Side-chain replacements in a nanobody designed against L-dopachrome isomerase

Target, an arthropod L-dopachrome isomerase: MPVLTVNTNVPADRIPADFLETSSKIVADTLGKPISYVMVHIAAGQQMSFAGDRATPCANCTLSSIGCISASQNKKTSKAISDLLDSKLAIPSDRMYINFVDLQPCNVGFNGSTF

Starting nanobody (numbered sequentially, not by an antibody scheme): QVQLVESGGGLVQAGGSLRLSCAASGRTSSLLVVGWFRQAQGKEREFVATIDLSVDYKYYTNSVKGRFTISRDDATNTVYLQMNSLKPEDTAIYYCAADLKGNVGTYNDPASMDYWGQGTQVTVSS

Predicted complex (target, then binder):
Amino acid sequence: MPVLTVNTNVPADRIPADFLETSSKIVADTLGKPISYVMVHIAAGQQMSFAGDRATPCANCTLSSIGCISASQNKKTSKAISDLLDSKLAIPSDRMYINFVDLQPCNVGFNGSTF
Amino acid sequence: QVQLVESGGGLVQAGGSLRLSCAASGRTSSLLVVGWFRQAQGKEREFVATIDLSVDYKYYTNSVKGRFTISRDDATNTVYLQMNSLKPEDTAIYYCAADLKGNVGTYNDPASMDYWGQGTQVTVSS
Repeated sequence: MPVLTVNTNVPADRIPADFLETSSKIVADTLGKPISYVMVHIAAGQQMSFAGDRATPCANCTLSSIGCISASQNKKTSKAISDLLDSKLAIPSDRMYINFVDLQPCNVGFNGSTF
Repeated sequence: QVQLVESGGGLVQAGGSLRLSCAASGRTSSLLVVGWFRQAQGKEREFVATIDLSVDYKYYTNSVKGRFTISRDDATNTVYLQMNSLKPEDTAIYYCAADLKGNVGTYNDPASMDYWGQGTQVTVSS
């Protein structure tokens, strides 16, 4: 259901041990989605640049969900994710993009079927 | 099918406590989220507390955090709402509600719930 993907140049050894648990709770609480349907994926140590700067922390993120993707909700979710990445990974909020993707249930496979 | 039956409502003085019970019967293994919504006179139903049964994760509306505790007993298929430090603003009909596994809804929206109980009145006097 909700999937948060984070690609970042932050090195893997600087990812807090509890990052996946903490981010899963934030995604669930922000979207109102049951946490048991939340997936979080982080790819650390990636070759990336933002504004021509390859060294300063940055992130390319996607949040996909069946519903809970709208102009007003996306502002709240952007704030929550930006705060998370800044506080936990020291990624400045102006050095990340979050792509929001609203999925149709029939286009999401789960448990051998779709939603 | 799932049936939900609430009990434990009543009249209580401000600062007091009440425990609500929601007994579930039928295909209870199909449930993902169970919990409580409330409706005050002249208002819409609002989220109070729900629990994700698969991982025992609990959600609360801000106004009840620290005062209300949701819990469950799988042996009896019963979900409880312990309400402490009750305020007159907590006066409402309290409904048990449940959402099925595989539903795409949210844990805090009444429109997402697949099953509802009949409701139990909670009245908090000043």

All structures and binding changes reported here were predicted by computation, not observed in experiments.

Mutant 1. Per the model, K101→H/V104→F/T106→P/Y107→F in the binder's CDR3 probably lowered affinity sharply. V104 had hydrogen-bonded through its backbone to target K33 and rested against target I66 and F115, while binder T106 and Y107 had covered target G32 and K33. The mutant could not be placed reliably, so crowding by F104 or loop distortion by P106 remained conjectures. The starting sequence stayed the working design.

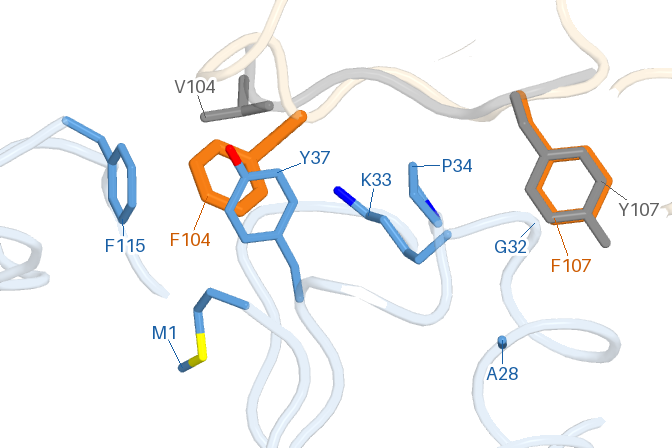
V104→F and Y107→F near target G32, K33 and F115, with old side chains gray, new ones orange and target residues blue. Dashes in these pictures mark polar contacts in a single prediction; a bond that most other predictions lack is treated as absent in the text.

Mutant 2. With K101→Y/G102→H, the modeled binder appeared to bind less tightly, and the pair was dropped. The backbone hydrogen bond to target Y37 passed from binder G102 to Y101, while H102 only grazed target F110, N111 and F115. Glycine's flexibility may have suited this part of CDR3, although neither replacement was tested alone.

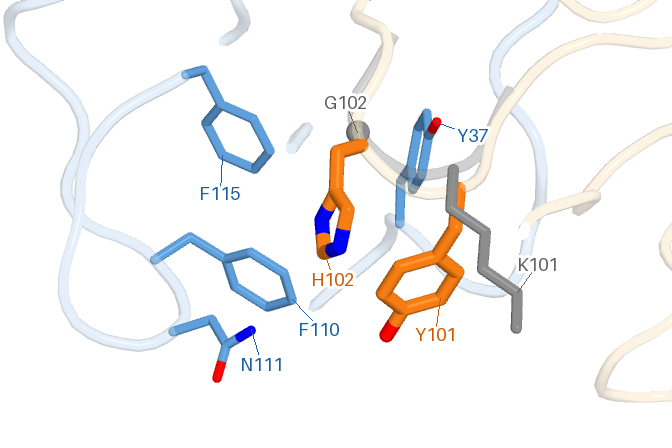
K101→Y and G102→H with target Y37, F110, N111 and F115.

Mutant 3. Modeling suggested that D52→A/K101→R/Y107→N/N108→D, versus the working design, greatly loosened binding. No dependable complex emerged, and the set was discarded. Alanine could not supply the hydrogen bonds that D52 in CDR2 had made to target S36, and asparagine lacked the ring that Y107 had laid over target G32 and K33. Either loss may have contributed.

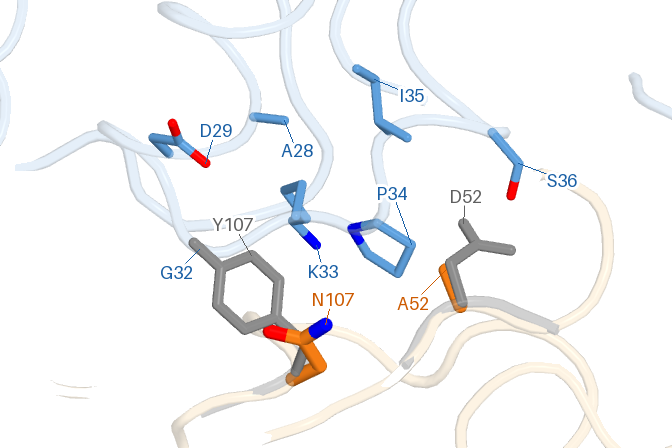
D52→A and Y107→N laid onto the earlier design's pose, near target G32, K33 and S36.

Mutant 4. Per the model, Y59→L probably impaired recognition of the target. The CDR2 tyrosine had hydrogen-bonded to the backbone of target I35, whereas leucine leaned on D29 in a target helix. A nonpolar contact with an acidic residue was presumably poor compensation when nothing else changed. Y59 was retained.

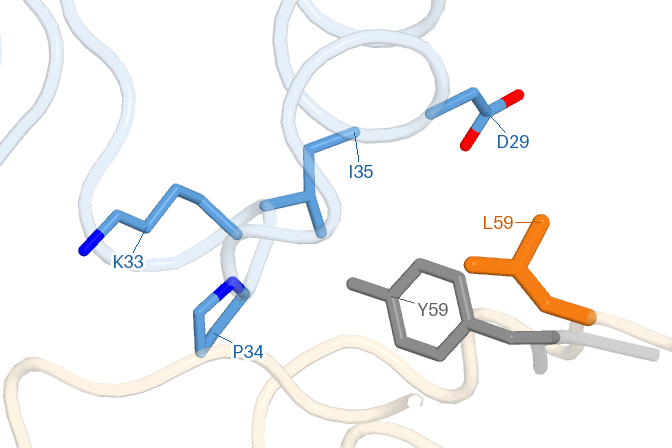
Y59→L with target D29, K33, P34 and I35.

Mutant 5. Per the model, S54→P probably boosted affinity, and it entered the working design. Serine's hydrogen bond to target S36 gave way to proline packing against that residue. Nearby, binder D52 gained a hydrogen bond to the backbone of target I35 and close contact with I35 and S36. Proline restricts the backbone and may have held CDR2 in a shape that seated D52 better.

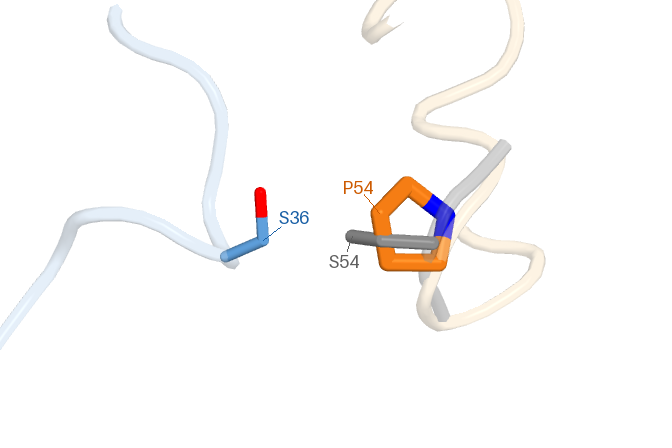
S54→P beside target S36.

Mutant 6. With V104→T, the binder was predicted to bind more tightly, and the replacement was kept. In the working design, valine had lain against target I66, P105 and F115. Threonine kept the I66 and F115 contacts and restored the backbone hydrogen bond to target K33 seen in the starting complex. Its similar branched shape, with added polarity, may have suited a position between hydrophobic side chains and a polar loop.

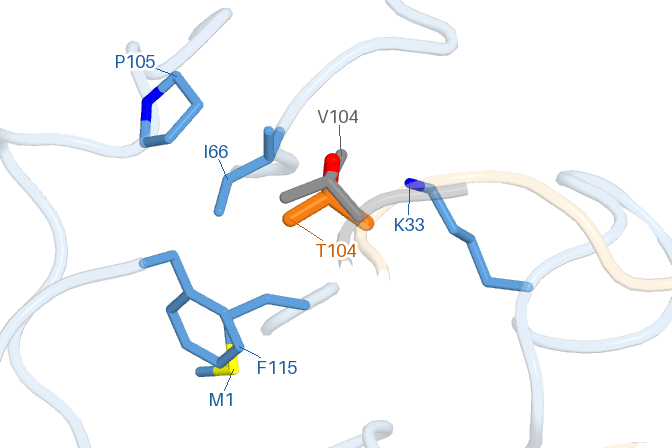
V104→T among target M1, K33, I66, P105 and F115.

Mutant 7. The modeled complex suggested that Y107→F left binding essentially unchanged. Phenylalanine preserved both the main-chain hydrogen bond with target G32 and the packing against target G32 and K33, implying that the tyrosine hydroxyl added little. The working design kept Y107.

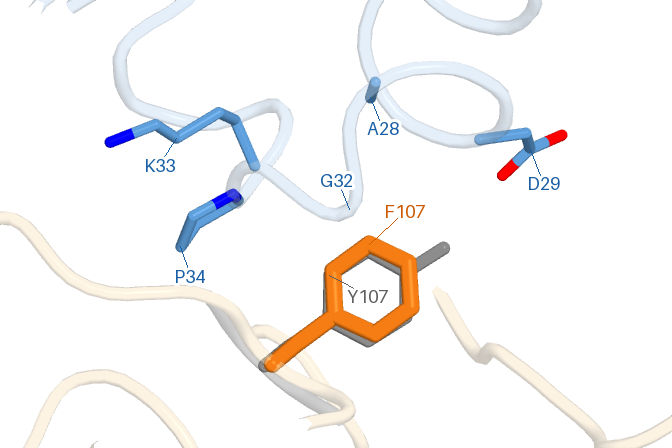
Y107→F near target G32, K33 and P34.

Mutant 8. Per the model, D52→T/K101→I/G102→S/T104→Y probably impaired recognition severely, and the set was rejected. Its binding geometry was uncertain. Threonine removed the D52 carboxylate from beside target I35 and S36, and tyrosine may have been too large for the space T104 occupied against target I66 and F115, but no single cause could be assigned.

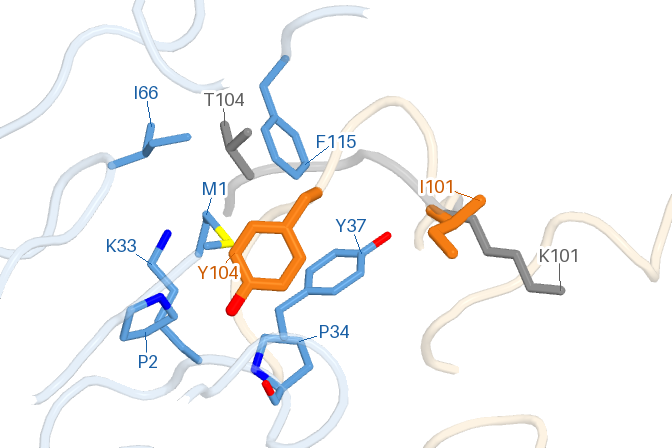
T104→Y and K101→I superimposed on the earlier design's pose, with target K33, Y37, I66 and F115.

Mutant 9. Per the model, Y57→D/G102→S/T106→I/Y107→W probably lowered affinity by a wide margin. The mutant had no well-defined placement and was set aside. Binder Y57 had rested on target K25 and I35, a contact that a short, charged aspartate would struggle to reproduce. Larger residues at binder positions 106 and 107 might also have crowded target G32.

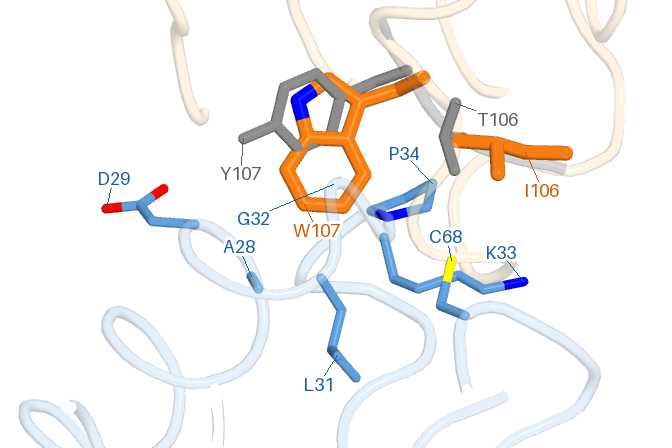
Y107→W and T106→I laid onto the earlier design's pose, near target L31, G32, K33 and C68.

Mutant 10. With K58→R/Y107→F, the modeled binder appeared to bind about as tightly as before. Neither lysine nor arginine at CDR2 position 58 engaged the target consistently, and F107 again reproduced the tyrosine's contacts with target G32 and K33. The pair was not adopted.

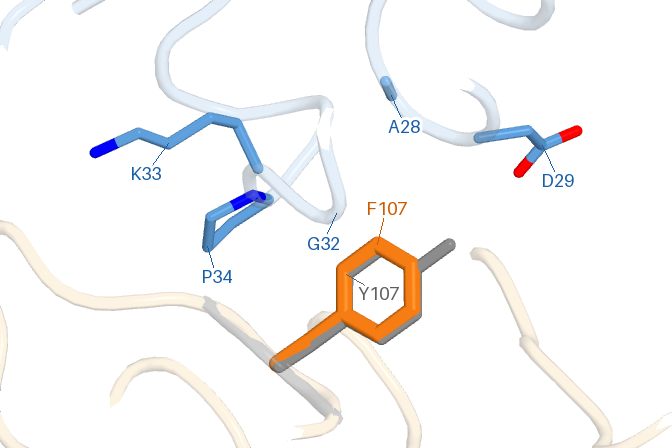
Y107→F with target A28, D29, G32, K33 and P34.

Mutant 11. Modeling suggested that D52→Y/G102→I/G105→K/N108→Y loosened binding drastically, so the working design stood. No trustworthy arrangement was obtained. Every replacement added bulk near the target's G32 to Y37 loop. Losing the D52 carboxylate, or the flexibility of the CDR3 glycines, could also have disrupted the fit.

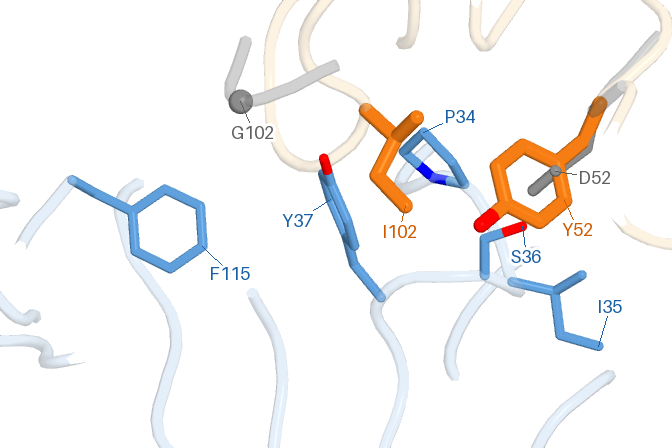
D52→Y and G102→I superimposed on the earlier design's pose, with target I35, S36, Y37 and F115.

Mutant 12. Per the model, D52→W/Y107→T probably impaired recognition greatly, and it was not carried forward. The new contacts could not be established. Tryptophan put a large ring where D52 had hydrogen-bonded to target I35 and S36, while threonine removed the ring over target G32 and K33, so CDR2 and CDR3 may both have lost their hold.

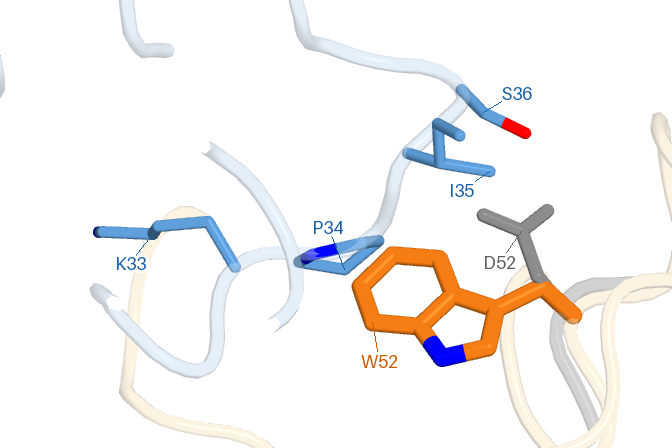
D52→W laid onto the earlier design's pose, beside target K33, P34, I35 and S36.

Mutant 13. Per the model, S30→D/D99→M probably boosted affinity, and both replacements joined the working design. CDR1 position 30 made no lasting target contact before or after. In CDR3, M99 just reached target P34, which D99 had not engaged. Exchanging a charge for a nonpolar chain near that proline may have helped, but so faint a contact did not fully explain the gain.

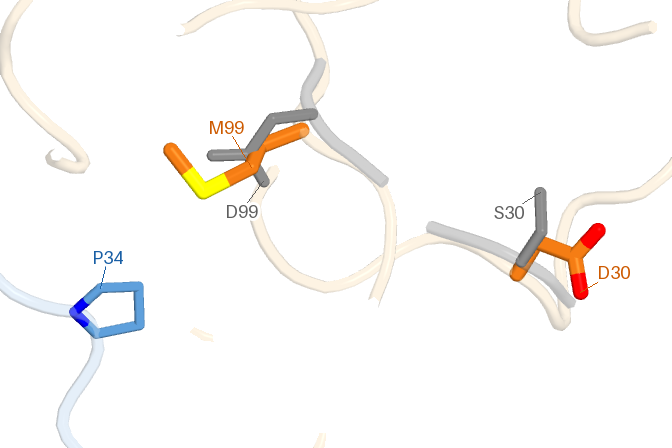
D99→M and S30→D with target P34.

Mutant 14. The modeled complex suggested that K58→R/Y59→P/T106→R/Y107→F tightened binding, and this mutant became the working design. R106 lay against target G32 and C68, where threonine had met G32 and K33. P59 gave up the hydrogen bond to target I35 and only brushed target D29, but binder V55 and M99 gained packing against target I35 and P34, respectively. R58 still made no stable contact, and F107 matched tyrosine. Because that pair had been neutral in mutant 10, the benefit plausibly came from the reach of R106, a reshaping of CDR2 by P59, or both.

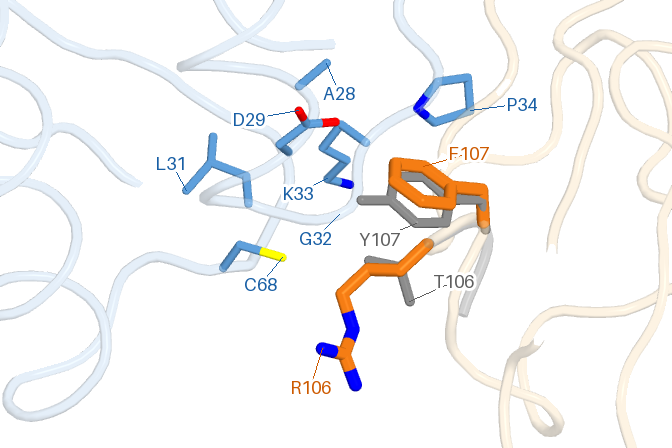
Y107→F and T106→R near target G32, K33 and C68.

Mutant 15. With L32→M/P59→R/G102→M/F107→D, the modeled binder appeared to bind far less tightly, and the set was rejected. R59 formed a salt bridge with target D29 and hydrogen bonds to the target backbone at A28 and K33, and M102 settled against target F110 and F115. However, binder M32 shifted from target P34 to S36, and binder M99 also lost its P34 packing. D107 kept the main-chain bond to target G32 but packed against P34 instead of G32 and K33. The lost nonpolar packing may have outweighed the additions.

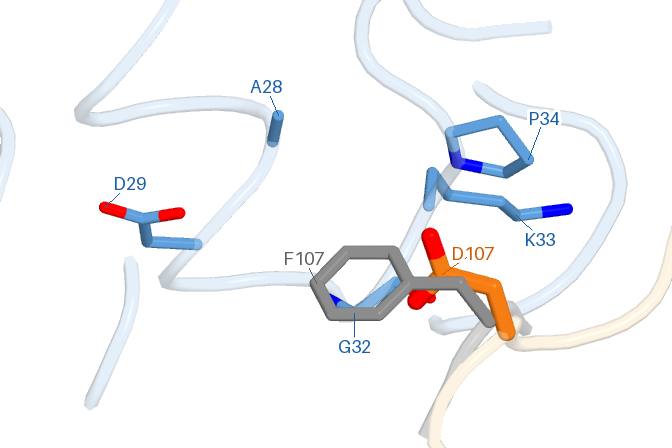
F107→D beside target D29, G32, K33 and P34.

Mutant 16. Per the model, F107→M probably impaired recognition severely, and F107 was retained. Methionine kept the main-chain hydrogen bond with target G32 and the contact with target K33, but no longer packed against G32. Binder V55 also lost its packing against target S36. A flat ring apparently covered the exposed glycine backbone better than a flexible chain could.

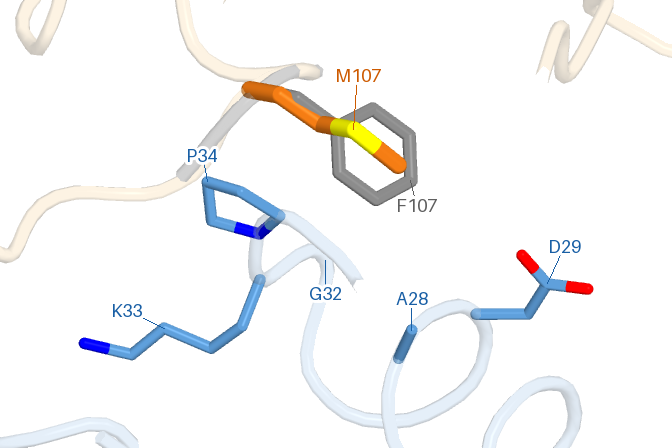
F107→M beside target G32, K33 and P34.

The best design overall was mutant 14, which carried S30→D/S54→P/K58→R/Y59→P/D99→M/V104→T/T106→R/Y107→F. It was predicted to bind far better than the starting nanobody, with a confidently modeled interface.

Final sequence: QVQLVESGGGLVQAGGSLRLSCAASGRTSDLLVVGWFRQAQGKEREFVATIDLPVDYRPYTNSVKGRFTISRDDATNTVYLQMNSLKPEDTAIYYCAAMLKGNTGRFNDPASMDYWGQGTQVTVSS

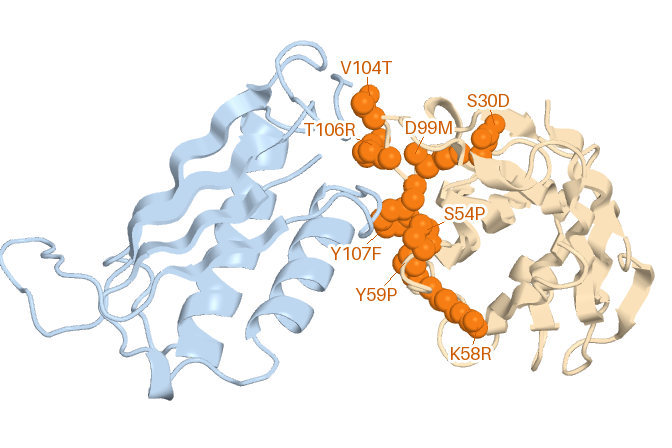
The whole final complex, with the target pale blue, the binder pale orange and side chains that differ from the start as orange spheres.

Taken together, the predictions favored a binder that gripped the target's G32 to Y37 loop through backbone hydrogen bonds and close packing. Single replacements gave the clearest preferences: an aromatic ring, phenylalanine or tyrosine, at binder position 107 over target G32 and K33; threonine at 104 against target I66 and F115; and proline at 54 near target S36.

Support was less direct for keeping binder D52, hydrogen-bonded to target I35 and S36, and binder G102, bonded to target Y37, because these were changed only in combinations. The same caveat applied to adding M99, P59 and R106. The favored interface also placed the binder's nonpolar L32, V33 and M99 around target P34, V55 against target I35 and S36, and Y57 against target K25, D29 and I35.

The predictions disfavored removing the ring at binder position 107, introducing leucine alone at 59, and every combination that replaced D52 or G102 or put a large aromatic residue at 104. A new salt bridge and extra hydrogen bonds did not rescue predicted binding in a mutant that had lost packing on the central target loop.